# Interface changes in a minibinder against a bacterial DUF4160 domain-containing protein

The target, a bacterial DUF4160 domain-containing protein: MGTVYRLGKLRIVVYAGDHAPPHFHIQGPGYALAVAIESMEIIAGSTQARGYDEAMRWAVENQATIRAAWDRLNGELR

The starting minibinder: SIYKRYISFLENLLQLVKNNPGITKAEVKKFIQAKMEEVKNISPDLYDMLDNLEEMLDDIDEEELPDFIKMAKQLREVEKKLLEIAESQ

Here is the predicted structure of the unmutated complex.
């Protein structure tokens, strides 16, 4: 399992054993959401989280890092 | 599926909290750790998901436990949606 970014108590996480479509999670006290890696669109959850904007900025700027973590943990097949 | 196992655990955790209004952070941690021990030789992926959840619990103060529980409720709903999508593929 891989935490790829921390901002205080908020984390960007990619899980092993996951299913397509490729996605990552933003999680912290009071909130959880999942975001599609290729589109950066929210699959499920709430954008009302404190720190959401900063976490998404980091995720957009570091999409390749997140994709690499997904591929390493889930063996992405194209 | 790992989604179903994790969703089931989150439901059990939320039920434990509902049944024990005075539950402490330490008691929640023990509940997570018990499941981690149960699955460590069965599902490394589920173990890792539970370990992440336990680490997030460690990051909060006792007074933040309601926020952790709110996150668990939202995570359950997120995981249910992901399962729905995966099964439609």
């Amino acid at each position: 399992m891989g935490t790829v970014y921390r901002l205080g108590k908020l984390r960007i996480v990619v899980y092993a054993g996951d299913h397509a479509p490729p996605h990552f999670h933003i999680q912290g006290p009071g909130y959880a959401l999942a975001v599609a890696i290729e589109s950066m669109e929210i699959i499920a959850g709430s954008t009302q989280a404190r720190g959401y904007d900063e976490a998404m900025r980091w995720a957009v700027e570091n999409q390749a890092t997140i994709r690499a973590a997904w591929d390493r943990l889930n063996g992405e097949l194209r | 599926s790992i989604y179903k196992r994790y969703i089931s655990f989150l439901e059990n955790l939320l039920q434990l909290v509902k049944n024990n209004p005075g539950i402490t952070k330490a008691e929640v941690k023990k509940f997570i750790q018990a499941k981690m021990e149960e699955v460590k030789n069965i599902s490394p992926d589920l173990y890792d998901m539970l370990d992440n959840l336990e680490e997030m619990l460690d990051d909060i103060d006792e007074e933040e436990l309601p926020d952790f529980i709110k996150m668990a409720k939202q995570l359950r709903e997120v995981e249910k949606k992901l399962l729905e999508i995966a099964e439609s593929q």

All structures and outcomes below were computed by a predictive model rather than measured, and real binding may differ.

## M71Q and K81F

Predicted affinity was far lower with M71Q and K81F, both in binder helix 4. M71 had rested against target G28 and K81 against target A44, but the mutant could not be placed reliably, leaving the cause unclear.

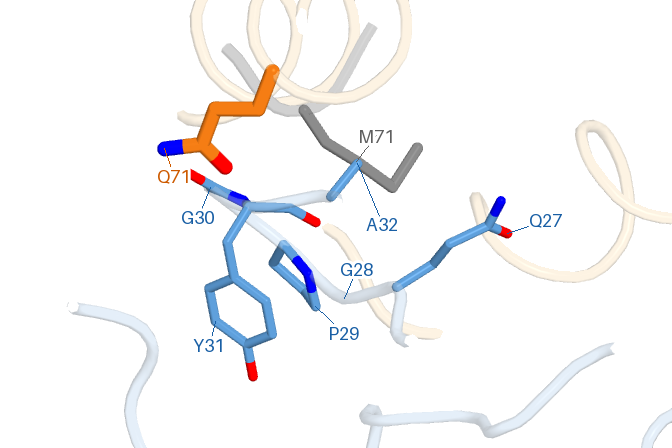
M71Q, laid onto the earlier pose, near target Q27 to A32, with the old side chain gray, the new one orange and target residues blue. These views use one predicted model apiece and draw its polar contacts as dashes; only those that persist from model to model count as bonds in the text.

## Y3F, Q15E, Y47F and N52D

Together, Y3F, Q15E, Y47F and N52D were predicted to impair binding severely. In helix 3, N52 had hydrogen-bonded to target R11 and Y15, whereas aspartate, which lacks the amide donor, only grazed target M1 and Y15. Binder position 3 also lost target H19. Positions 15 and 47 made no steady contact, making them less likely culprits.

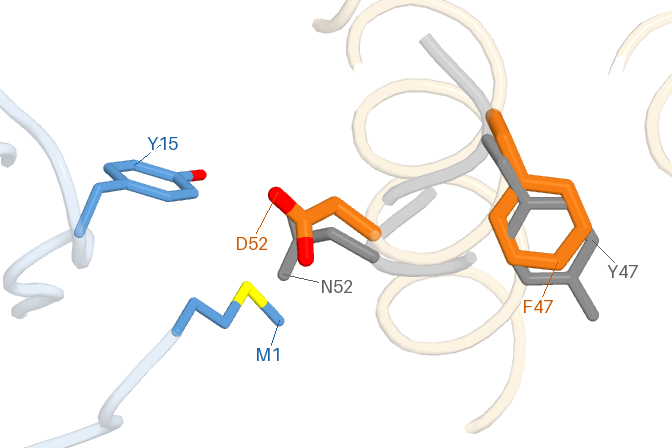
N52D and Y47F with target M1 and Y15, the old binder laid onto the new pose.

## Y3T, M56T, M71N and Q89M

The mutant carrying Y3T, M56T, M71N and Q89M greatly underperformed in silico. No dependable complex emerged. Shortening the side chains that had reached target H19, R11, Q27 and G28 may have removed too much packing at once.

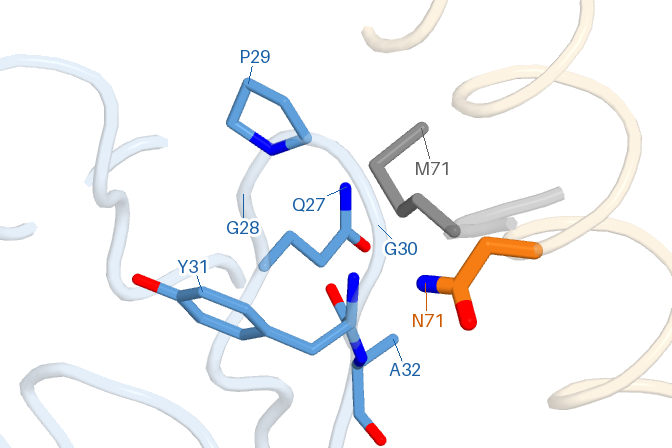
M71N beside target Q27 to A32.

## D45Q and E64W

D45Q with E64W was expected to reduce affinity sharply. Glutamine lost the contact with target A16, while tryptophan exchanged a salt bridge to target K9 for packing against target P29 and G30. The binder adopted a different pose, so the damage may not have been local.

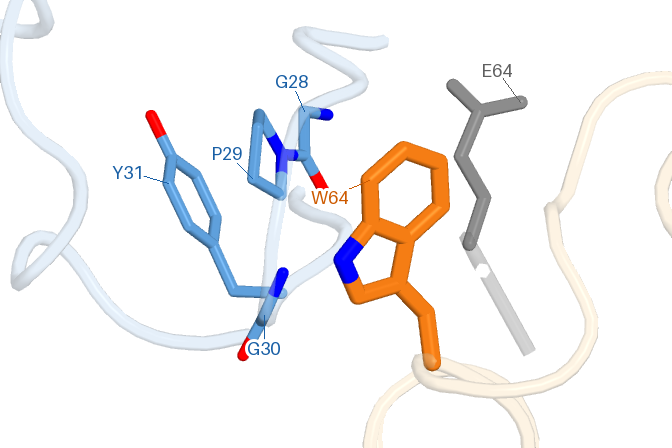
E64W near target G28 to Y31, the old binder laid onto the new pose.

## Y3H and E79Q

Y3H and E79Q were predicted to improve binding and were carried forward. In helix 1, tyrosine had leaned on target H19; histidine instead hydrogen-bonded to target D18, a plausible source of the gain. Binder position 79 only brushed target H25 before and after, although removing its charge may also have mattered.

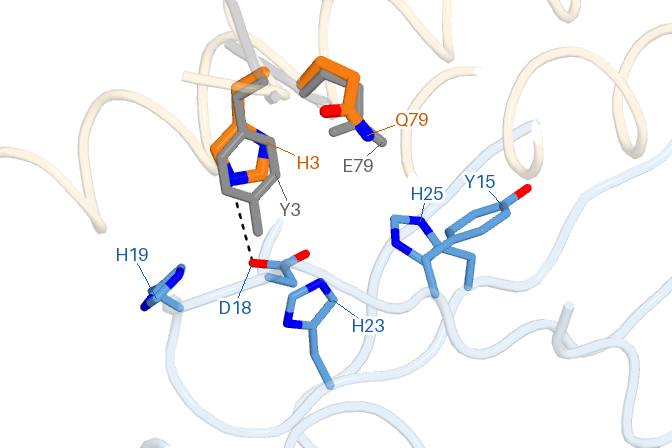
Y3H and E79Q with target Y15, D18, H19, H23 and H25.

## L75H and K81I

Against the best design so far, L75H with K81I was predicted to be very harmful. L75 had covered target Q27 and A32, and K81 had met target A44. Burying a polar histidine may have been costly, but the mutant's placement was too uncertain to tell.

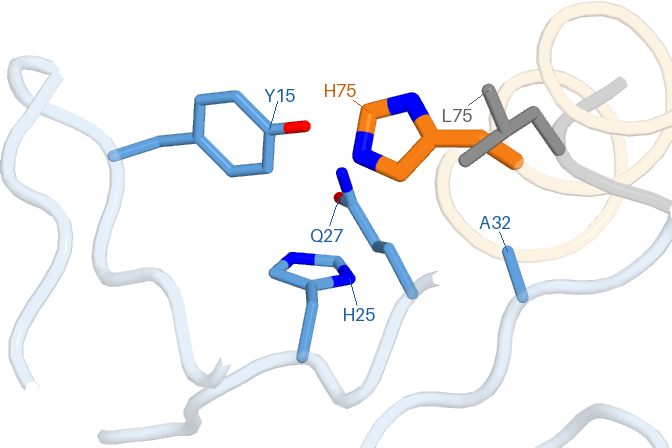
L75H among target Y15, H25, Q27 and A32.

## M49F and Q74F

With M49F and Q74F, predicted affinity was much lower. Position 49 retained its contact with target Y15. Q74, in helix 4, had hydrogen-bonded to the target backbone at G30 and A32; phenylalanine lay over the same site but could form neither bond, probably the greater loss.

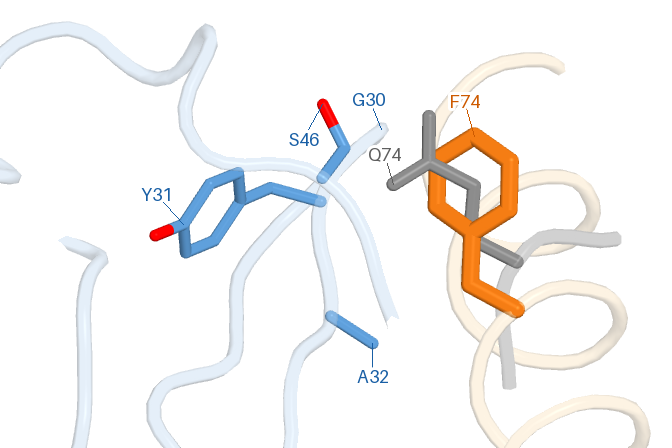
Q74F with target G30, Y31, A32 and S46.

## Q74N and V78I

The conservative pair Q74N and V78I underperformed in silico. Asparagine kept the bond to target G30 but not A32, suggesting that the amide needs glutamine's length to span both. Isoleucine added contact with target A32, though its separate effect was unknown.

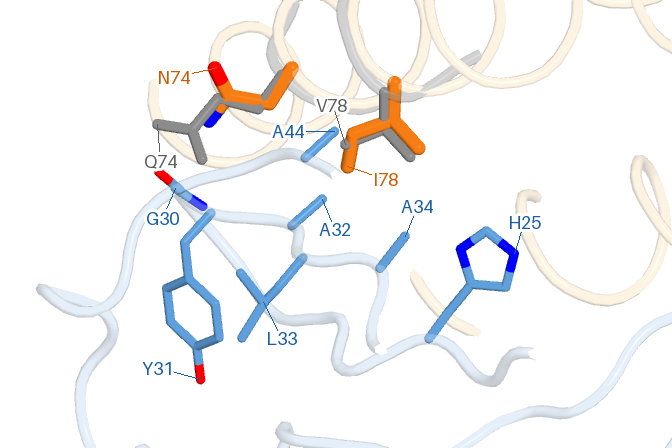
V78I and Q74N near target G30 to A34 and A44.

## E55Q and L75F

E55Q and L75F were expected to enhance affinity, and both joined the best design so far. The aromatic ring at 75 retained target Q27 and A32 and also reached target Y15, perhaps filling space that leucine left open. Q55 held target R11 by a hydrogen bond in place of a salt bridge. The gain came despite binder N52 losing hydrogen bonds.

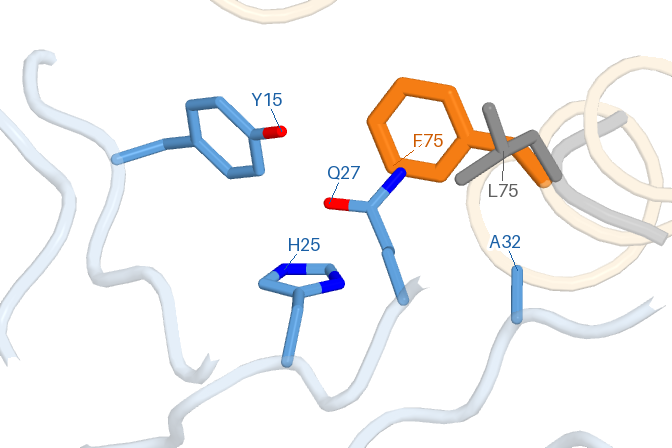
L75F among target Y15, H25, Q27 and A32.

## V78I and A86E

Combining V78I with A86E was predicted to impair binding greatly. Isoleucine gained target A32 and G45, but binder Q74 lost its bond to target G30, and F75 lost target Y15. E86 scarcely reached target H19. Having appeared in two losing mutants, isoleucine may crowd this site, although it was never tested alone.

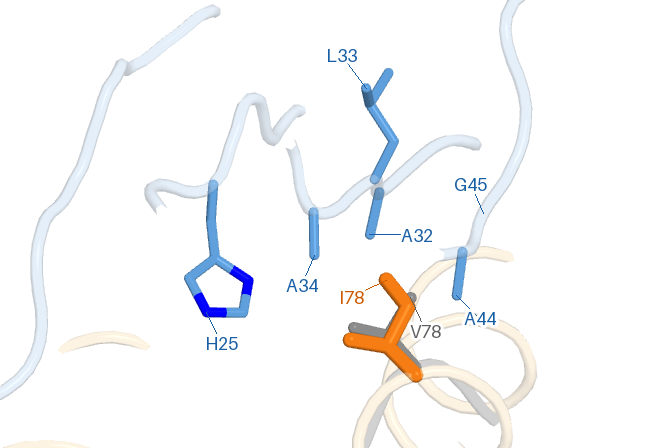
V78I with target H25, A32 to A34, A44 and G45.

## Q79T and I85F

Predicted affinity was far lower after Q79T and I85F. Near the end of helix 4, I85 had sat against target P21, whereas phenylalanine only skimmed it, possibly being too bulky to settle there. Threonine gave up a marginal contact with target H25.

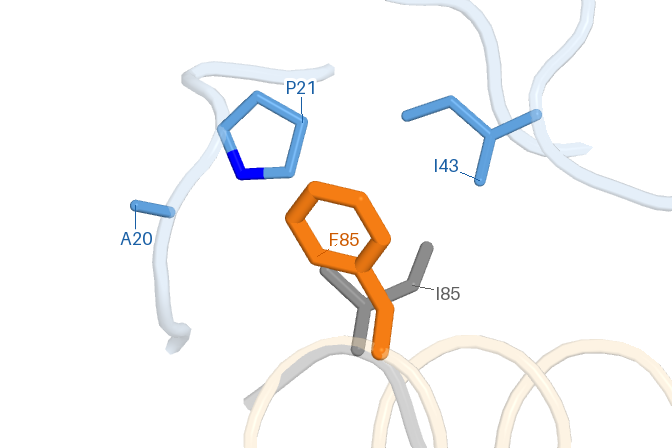
I85F near target A20, P21 and I43.

## I2S, Y6I, M56L and M71V

The set I2S, Y6I, M56L and M71V was predicted to be strongly harmful. The helix 1 changes removed contact with target G17 and light touches on Y15 and A16. L56 lost target R11, and V71 met target P29 in place of G28. Branched side chains may follow this surface less well than flexible methionine.

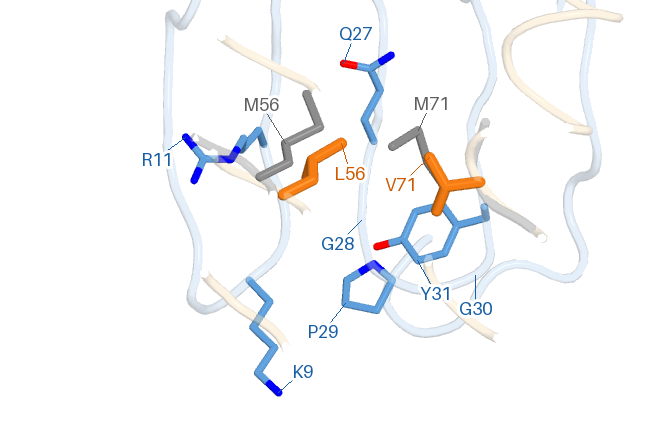
M71V and M56L with target K9, R11 and Q27 to Y31.

## H3Y, M49F, K81R and I85V

The mutant with H3Y, M49F, K81R and I85V outperformed the best design so far in silico and replaced it. Unlike the starting tyrosine, the restored Y3 hydrogen-bonded to the target backbone at G17 and D18 and lay against target A20 and H23. Nearby, binder Y6 gained a bond to the backbone of target A16.

F49, R81 and V85 kept their respective target partners, Y15, A44 and P21. A closer grip by helix 1 is therefore a reasonable explanation, though no change was isolated. The presence of M49F here also pointed to Q74F as the earlier liability.

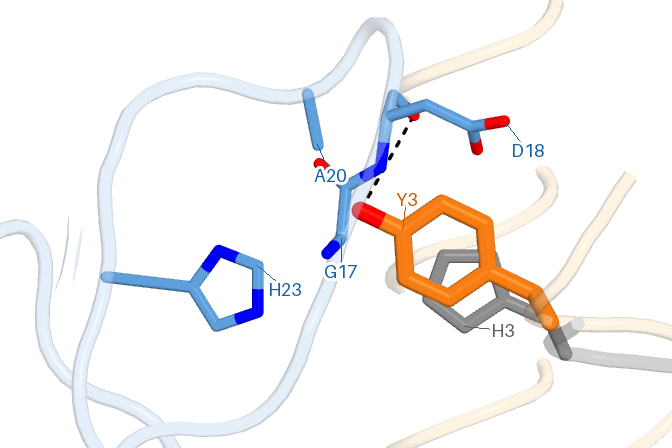
H3Y with target G17, D18, A20 and H23.

## D51E and V85L

D51E and V85L were predicted to be harmless but offered no advantage and were not kept. The longer glutamate reached target M1, while leucine traded target P21 for faint contacts with H19 and I43. These effects may have cancelled.

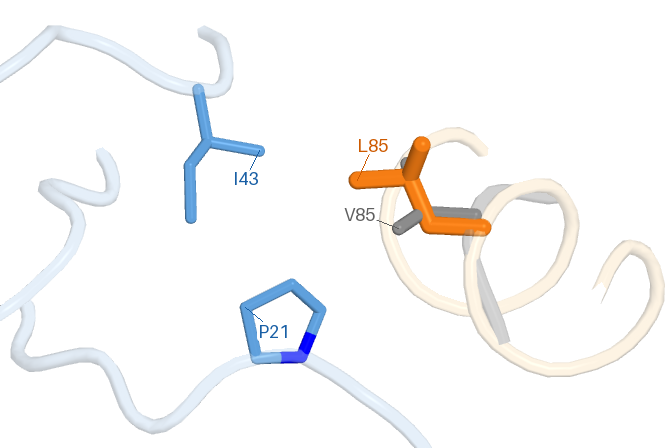
V85L near target P21 and I43.

## Y3N, F49I, Q55R and K70Q

Y3N, F49I, Q55R and K70Q were expected to reduce affinity substantially. The binder shifted, positions 3, 49 and 55 lost all steady contact, and Q70 only grazed target G30. Smaller residues probably could not replace the aromatic rings, and arginine may have been repelled by target R11.

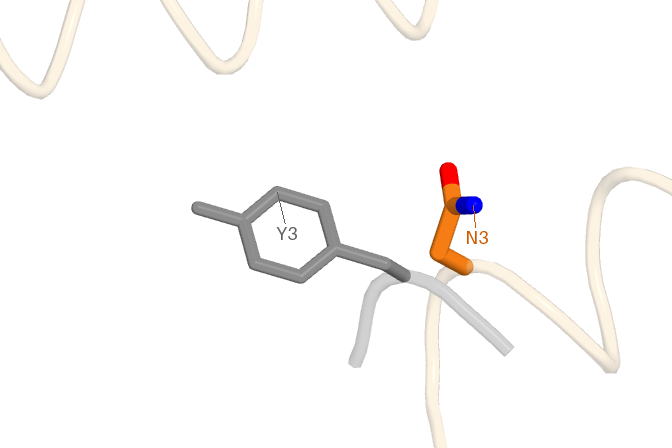
Y3N, the old binder laid onto the new pose, with no target residue close enough to draw.

## D59E and F75Y

Although chemically modest, D59E and F75Y gave a far lower predicted affinity. E59 preserved the salt bridges to target R6 and R11, and Y75 added hydrogen bonds to target Y15 and Q27. Binder I60 lost target P29, but otherwise the contacts did not explain the result. Burying a hydroxyl can cost more than its new bonds repay.

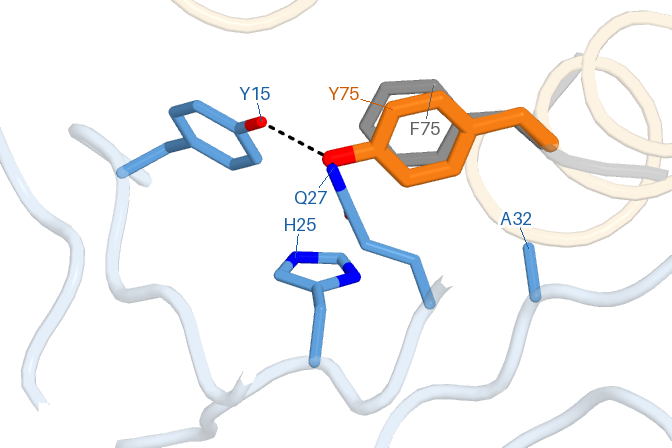
F75Y among target Y15, H25, Q27 and A32.

## K70H and M71H

Predicted affinity was essentially unchanged by K70H and M71H, and neither was retained. H70 stayed against target G30, while H71 lay along target Q27 to G30 and bonded to the backbone of G28 and Y31. Position 71 thus appeared to tolerate a polar residue that both packed and found hydrogen-bond partners.

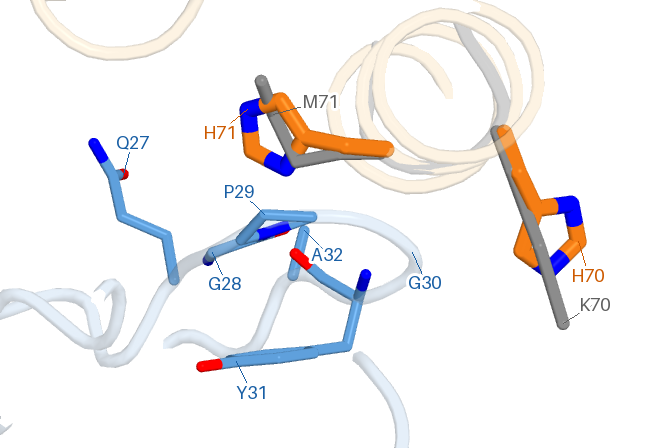
M71H and K70H beside target Q27 to A32.

## P21K, D48E, M56N and D59E

The binder changes P21K, D48E, M56N and D59E were predicted to impair binding heavily. N56 replaced methionine's packing against target R11 and Q27 with a hydrogen bond to R11. E48 and E59 gained backbone bonds with target M1 and K9, and K21 made no steady contact. Exposed polar bonds may have been poor compensation for lost packing, although D59E, shared with an earlier losing mutant, was also suspect.

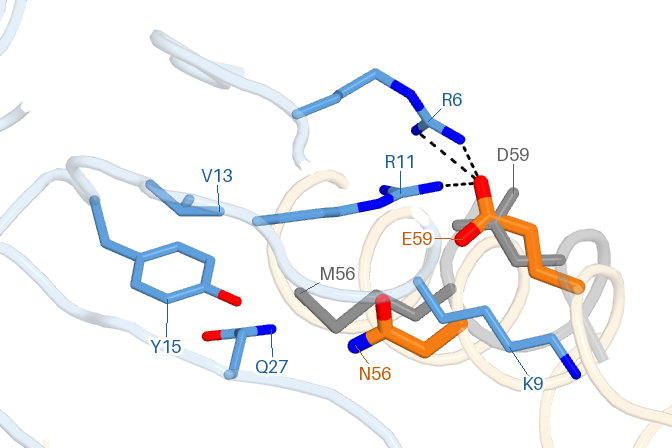
D59E and M56N with target R6, K9, R11 and Q27.

## D45I, M56T, Q74S and L82T

With D45I, M56T, Q74S and L82T, the design underperformed in silico by a wide margin. I45 kept target A16 and added L77, but the other replacements seemed too short. T56 withdrew from target R11 and Q27, S74 lost the backbone bonds, and T82 hardly reached target H23 and I43, which leucine had covered.

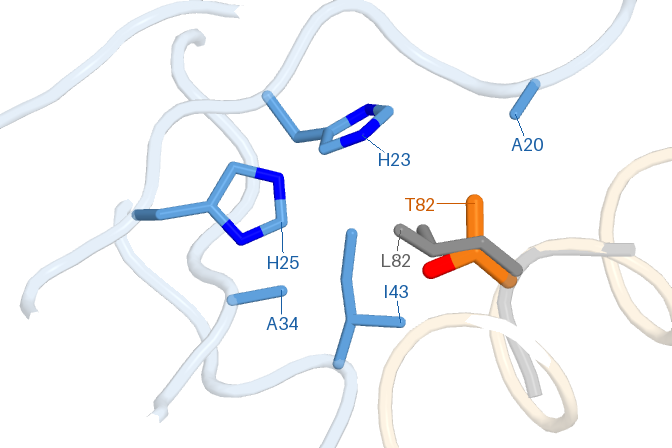
L82T near target A20, H23, H25, A34 and I43.

## The design with E79Q, E55Q, L75F, M49F, K81R and I85V

The best design overall carried these six changes, with position 3 returned to tyrosine, and its predicted affinity was far higher than that of the start.

Its sequence: SIYKRYISFLENLLQLVKNNPGITKAEVKKFIQAKMEEVKNISPDLYDFLDNLEQMLDDIDEEELPDFIKMAKQFREVQKRLLEVAESQ

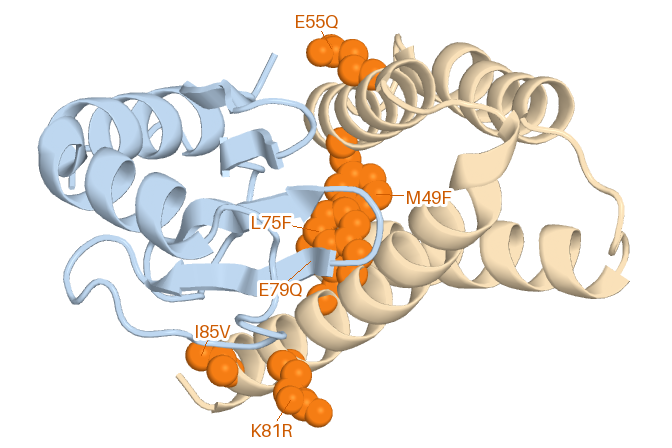
The final complex, with the target pale blue, the binder pale orange and side chains differing from the start as orange spheres.

The predictions favored a helix 4 that combined backbone recognition with closely fitted packing. Glutamine at 74 spanned target G30 and A32, and phenylalanine at 75 covered target Y15, H25, Q27 and A32. Methionine or histidine suited position 71, while the aliphatic V78, L82 and V85 matched the surface around target A44, I43 and P21.

In helix 1, the favored Y3 and Y6 bonded to the target backbone from A16 to D18. In helix 3, the predictions favored a large hydrophobic residue at 49 and asparagine at 52 beside target Y15, with a neutral amide at 55, methionine at 56 and aspartate at 59 around target R11. Binder E64 supplied a further acidic partner for target K9.

Because changes always came in groups, the cautions remain inferences. The predictions argued against shortening binder positions 56, 74 or 82, enlarging 78, lengthening 59, or introducing an aromatic ring at 64, 74 or 85, a positive charge at 55 or a hydroxyl at 75. Extra hydrogen bonds alone were no reliable sign of higher predicted affinity.